# Shaping a minibinder for a DUF4348 protein

The target is a DUF4348 domain-containing protein from Flavobacteriaceae. Its binding site spans strands, loops and helices, mixing hydrophobic patches with acidic side chains.

Target sequence: MKNILSVIILLFLSCKKANNLEYKVSTEKTANLVKQQKSSKEDFNNFFVKFSNDSIFQKDRVKDTLYLHNLVEIDKFEVLKFTKEDISYMDFRDDTLAYKKEYDKYRVETVIKEDSTNYSMYGIDNGILLHYVFMRDKQNNEWYLTSIHDYSN

Starting binder, 89 residues: DLDELVELAQGYKDALRDGDDDAASEYAREFLQELIDRGFDREGLDDFFEEILEEIYLSDEDLDDIERLKDILANKLFSFKKIFGGEPP

Predicted starting complex, target first:
Amino acid sequence: MKNILSVIILLFLSCKKANNLEYKVSTEKTANLVKQQKSSKEDFNNFFVKFSNDSIFQKDRVKDTLYLHNLVEIDKFEVLKFTKEDISYMDFRDDTLAYKKEYDKYRVETVIKEDSTNYSMYGIDNGILLHYVFMRDKQNNEWYLTSIHDYSN
Amino acid sequence: DLDELVELAQGYKDALRDGDDDAASEYAREFLQELIDRGFDREGLDDFFEEILEEIYLSDEDLDDIERLKDILANKLFSFKKIFGGEPP
């Protein structure tokens, strides 16, 4: 009992500032001059069906180093590095029905650009905010998960 | 068993007292992972907090702060399960 209360009190110090957060998204643009031509650019929608439903394919399409940008207080981000071996399976299969959930209700938005795609989860009446950033590899024209941005608070 | 949760919270407290923000963040993440490993979800957190609140008297302001903390924990618990907690098909 007393130890449980101590845990709750300690977490207040870390989380109190999150209530006043403005979402600031760091956009990184890199221009590289490598000219690689492949006639078959992978379609994102076809890729994502396989990515969502095949755990072996999913692990193959996560970059060797995955960056998690975790918002921990107002305008402060913690960046965690994971290898492919640290990631088990990310389950996207029920996301389109998440707007019907009683708890942790959210909607999904996918913004597909030529060489990047943002797959985002927006909480409904809650602070869930999660962005998956996919990038097309210029050498093989295939989609890879490169970072995740967790701005939930 | 609450002993591991208590140890992680104590580590967090000690890191904050020492001014080691990186260690504090790591303890907080490990505490969240332990909640995940024990199968906590938003409903479980609600039950957990209600049980604790039966034991102590709190002002209205303290209750608002606890509700905010509970919501933050639940949202982070969801996001970490989404990233790390899936079971392959």

All structures and binding effects here are computed, not measured, and may be mistaken. Each trial alters the baseline, meaning the best design so far.

## Trial 1: R29Q

Q: Binder Arg29, in helix 2, rests against target Leu80. Which way does predicted affinity move with R29Q?

A: Hardly anywhere, so the baseline stands. Gln29 finds no lasting partner, suggesting that the arginine's contact is dispensable.

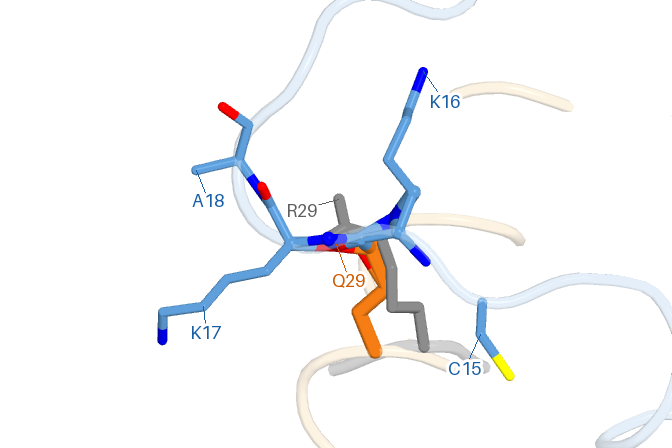
R29Q near target Cys15 to Ala18, with the old binder overlaid on the new pose (old side chain gray, new orange, target residues blue). In every panel, a dashed line is a polar contact in that particular model; only those that persist from model to model count as bonds in the text.

## Trial 2: R29Q and S79A

Q: Binder Ser79, in helix 4, touches target Leu130 and hydrogen-bonds to Asp150. Does a variant combining S79A with R29Q hold on more tightly?

A: The prediction says yes, and both changes stay. Gln29 touches target Leu80, Ala79 keeps Leu130, and binder Lys76 gains a hydrogen bond to Asp150's backbone. Since R29Q alone is neutral, S79A probably supplies the gain, perhaps because alanine is easier to bury than a hydroxyl group.

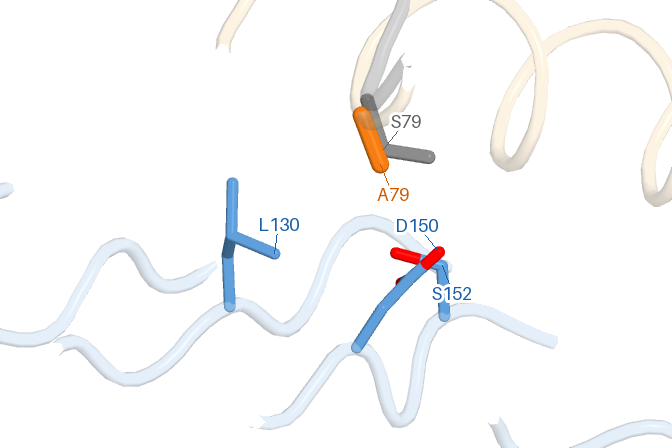
S79A beside target Leu130, Asp150 and Ser152.

## Trial 3: D46N

Q: Binder Asp46, in helix 3, has no stable target contact. Is it true that D46N would impair recognition?

A: No, predicted recognition stays steady, as does the baseline. Asn46 only grazes target Tyr103, so this charge seems unimportant.

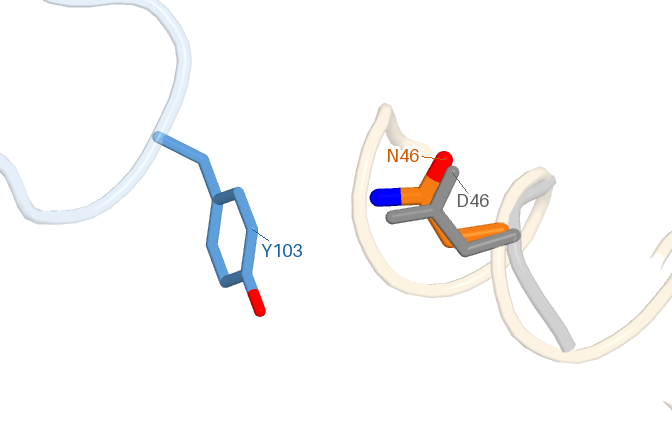
D46N near target Tyr103.

## Trial 4: D1M, E43Y, D46N and F78A

Q: Binder Glu43, in helix 3, touches target Tyr103, while Phe78, in helix 4, meets target Asp104, Tyr106 and Ile128. Binder Asp1 and Asp46 lack regular partners. Is binding lower or higher after these four changes?

A: It is predicted to be higher, and all four carry forward. Tyr43 lies against target Tyr103, which now also hydrogen-bonds to binder Asp41. Ala78 keeps target Asp104 and Ile128, while binder Met1 and Asn46 remain unengaged. Aromatic packing may help, but this trial isolates no single change.

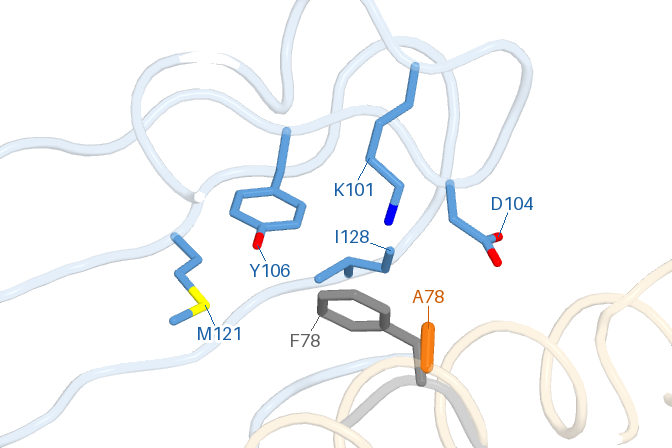
F78A among target Asp104, Tyr106, Met121 and Ile128.

## Trial 5: K81L

Q: Binder Lys81, in helix 4, makes no sustained target contact. Should we expect K81L to leave binding intact?

A: Expect it to get much worse, so the baseline holds. Leu81 also lacks a partner. Binder Phe31 gains target Leu11, while helix 2 loses target Glu78 and Leu80, but the contacts don't clearly explain so large a drop.

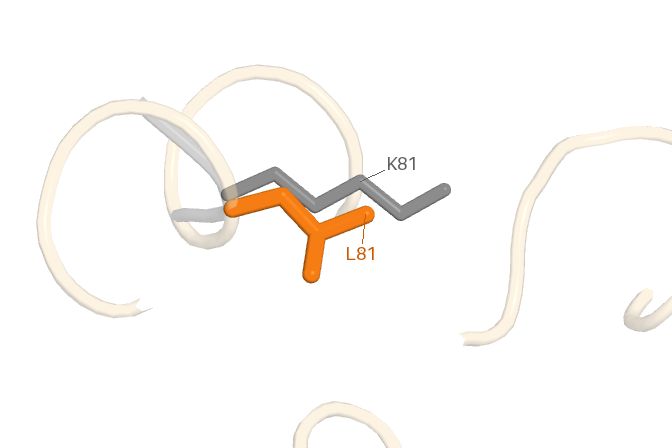
K81L, with no target residue close enough to draw.

## Trial 6: I52V, L53V, N75S and A79I

Q: Binder Ile52 touches target Ile4, and binder Leu53 brushes Leu5. In helix 4, Asn75 hydrogen-bonds to the target backbone at Gly127 and Asn153, and Ala79 meets Leu130. Where do these changes take predicted affinity?

A: Sharply downward, and they are dropped. The binder can no longer be placed reliably. Serine may be too short for asparagine's bonds, or isoleucine too bulky at 79, but the effects can't be separated.

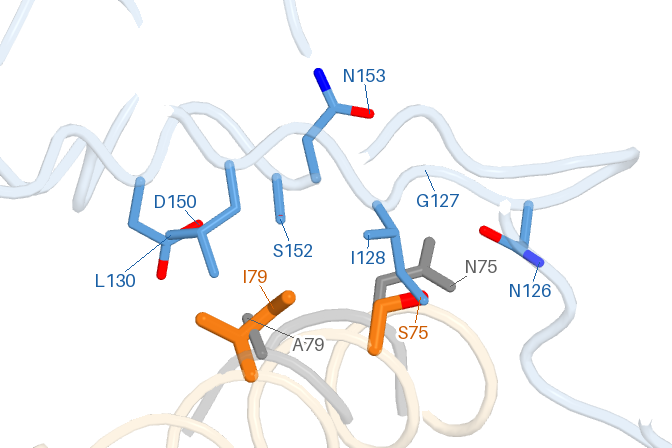
N75S and A79I near target Gly127, Leu130, Asp150 and Asn153.

## Trial 7: I72F

Q: Binder Ile72, in helix 4, leans on target Asn153. Does the I72F variant grip more tightly?

A: As modelled, yes, and it becomes the baseline. Phe72 keeps Asn153, but the binder shifts. Its Ser25 now hydrogen-bonds to target Glu73, and its Gln29 to Val72's backbone. The larger ring may favor this seating, even though binder Asp22 approaches the similarly charged Glu73.

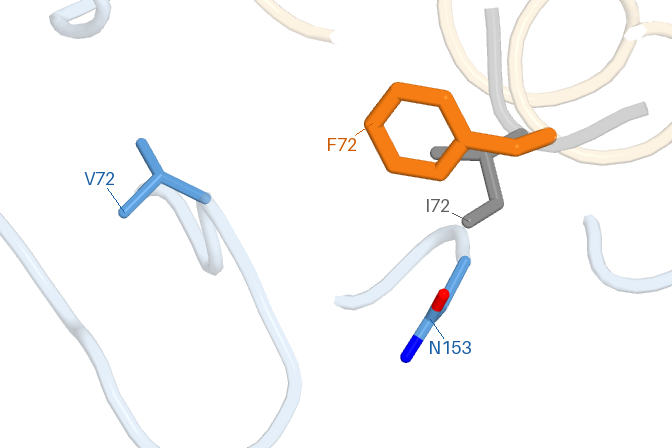
I72F beside target Val72 and Asn153.

## Trial 8: E26Q, A79M, F84I and G86W

Q: Binder Glu26 skims target Met1, and Ala79 meets Leu130. Binder Phe84 nestles against target Leu11, Phe82 and Ile87, while binder Gly86 shares a backbone hydrogen bond with target Tyr89. Would these changes impair recognition?

A: Yes, the predicted damage is severe, and none stays. The binder shifts, with Met79 reaching target Tyr106, Ile128 and Leu130. Ile84 merely brushes target Ser88, and binder Gln26 and Trp86 lack partners. Lost aromatic packing, the missing backbone bond and crowding at 79 could each contribute.

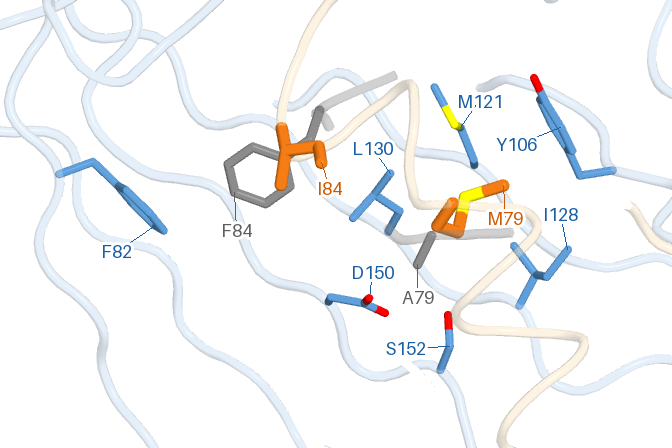
F84I and A79M with target Phe82, Tyr106, Ile128 and Leu130.

## Trial 9: D37S and K82E

Q: Binder Asp37 touches target Leu10. Binder Lys82, in helix 4, forms a salt bridge with target Asp95, hydrogen-bonds to Tyr106 and Asp91's backbone, and lies along Met121 and Leu130. Is binding lower or higher after both changes?

A: Far lower by prediction, so both are discarded. No trustworthy pose emerges. Glutamate probably repels Asp95, although D37S may share the blame.

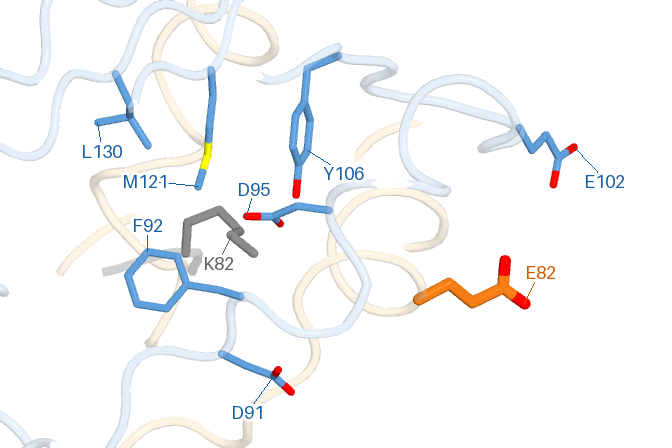
K82E overlaid on the earlier pose, near target Asp91, Asp95 and Tyr106.

## Trial 10: E61D and A74S

Q: In binder helix 4, Glu61 has no regular partner and Ala74 grazes target Asp104. Should E61D and A74S alter binding?

A: They are expected to leave it intact, and the baseline stays. The contacts are much the same, suggesting that these peripheral positions tolerate modest changes.

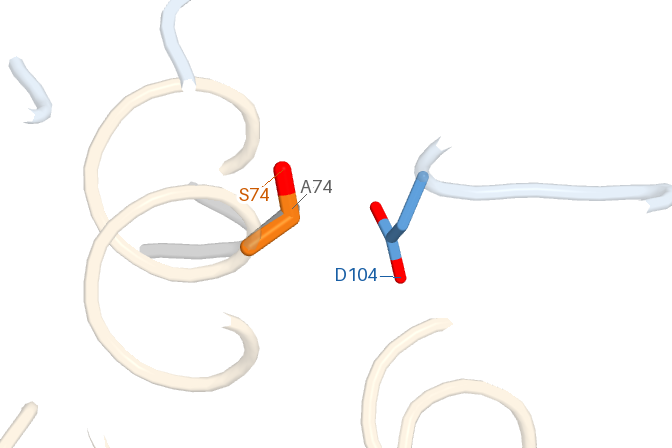
A74S near target Asp104.

## Trial 11: K76M

Q: Binder Lys76, in helix 4, forms a salt bridge with target Asp150 and hydrogen-bonds to Asn70 and the backbones of Leu71 and Ser152. Which way does K76M move predicted affinity?

A: Steeply downward, so lysine stays. The variant has no dependable pose. Methionine is similar in size but has no charge or side-chain hydrogen-bond donor, so lysine's charged tip is probably what matters.

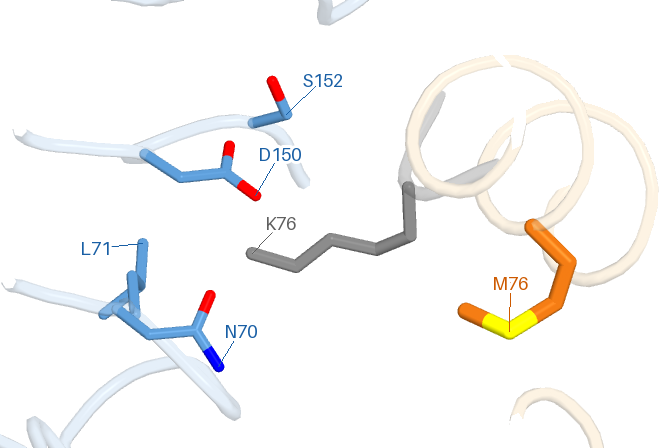
K76M overlaid on the earlier pose, with target Asn70, Leu71, Asp150 and Ser152.

## Trial 12: E87S

Q: Glu87, in the binder's tail, lightly touches target Tyr89, Asp91 and Arg93. Does the E87S variant hold on more tightly?

A: Seemingly not; its computed grip is similar, and the baseline remains. Ser87 makes a backbone hydrogen bond to target Arg93, apparently for little net benefit.

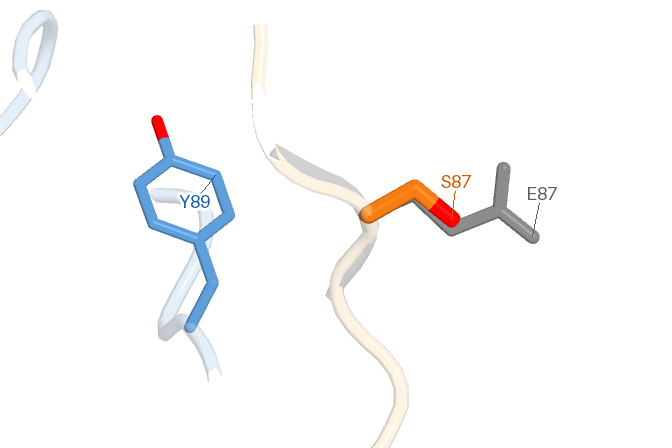
E87S beside target Tyr89.

## Trial 13: Y43E

Q: Binder Tyr43 sits against target Glu102 and Tyr103, hydrogen-bonding to the former. Would reverting it with Y43E impair recognition?

A: Yes, predicted recognition suffers greatly, so tyrosine stays. Glu43 holds no stable contact, and the binder shifts, losing its bonds to target Val72 and Glu73. Tyrosine's ring and hydroxyl probably suit this acidic loop better than another negative charge.

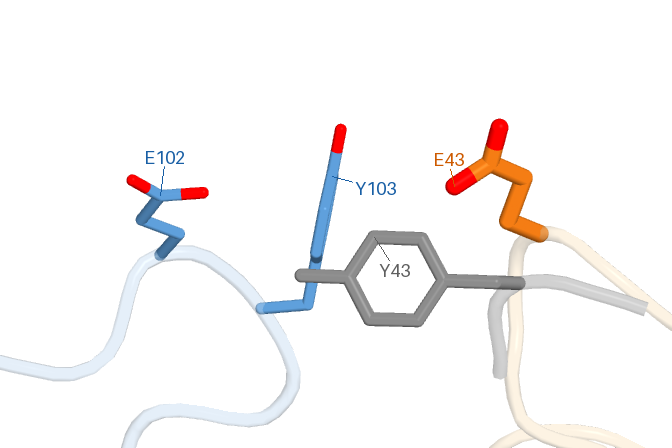
Y43E near target Glu102 and Tyr103.

## Trial 14: K81L

Q: Binder Lys81 still lacks a target partner. Is binding lower or higher after K81L, now that the baseline includes I72F?

A: Neither; predicted binding is essentially the same, and the change isn't kept. Leu81 remains unengaged. The contrast with trial 5 may reflect the shifted pose or uncertainty in the predictions.

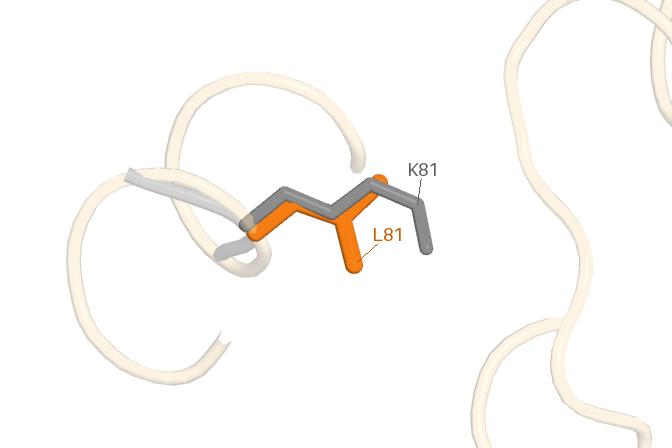
K81L, with no target residue within drawing range.

## Trial 15: E61D

Q: Binder Glu61 has no lasting target contact. Should we expect E61D alone to leave binding intact?

A: Yes, predicted binding holds, and the baseline is unchanged. Asp61 likewise has no partner, which probably explains why shortening the side chain matters little.

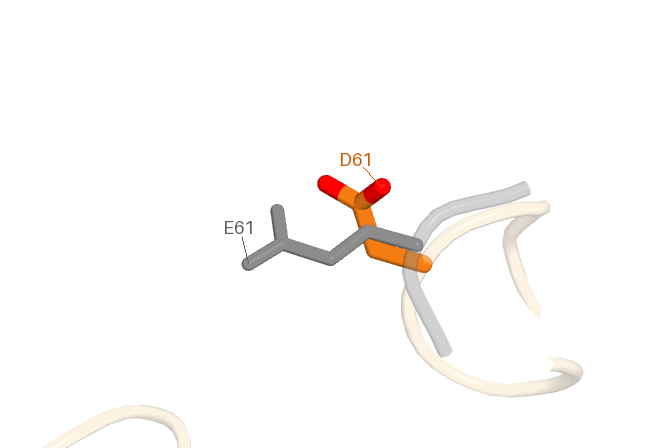
E61D, with no target residue near enough to show.

## What this target wants

The best design carries D1M, R29Q, E43Y, D46N, I72F, F78A and S79A, and is predicted to bind far better than the start.

Its sequence: MLDELVELAQGYKDALRDGDDDAASEYAQEFLQELIDRGFDRYGLNDFFEEILEEIYLSDEDLDDIERLKDFLANKLAAFKKIFGGEPP

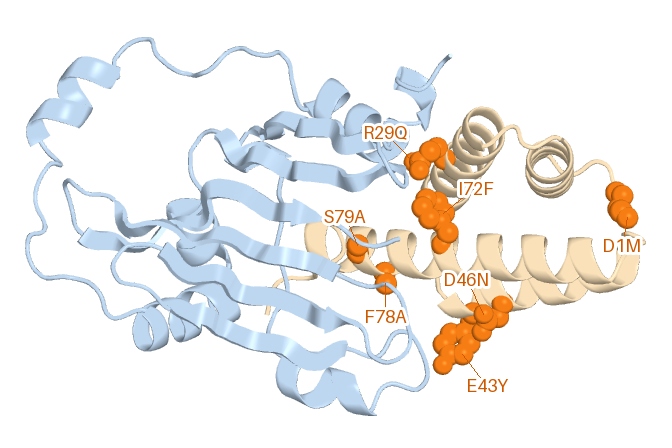
The final complex, with the target pale blue, the binder pale orange and changed side chains as orange spheres.

The predictions favor an interface built on binder helix 4, with lysines facing the target's acids: Lys76 at Asp150 and, on less direct evidence, Lys82 at Asp95. They also favor phenylalanine at binder position 72, probably a small nonpolar residue at 79, and tyrosine at 43 against target Glu102 and Tyr103.

Binder Asn75, Phe84 and Gly86 look worth preserving for their hydrogen bonds or hydrophobic packing, though each is changed only alongside other residues. Mild changes at peripheral positions 46, 61, 74 and 87 offer little. The predictions argue against removing the positive charge at 76, putting an acid at 43 and, more tentatively, reversing the charge at 82 or adding bulk at 79.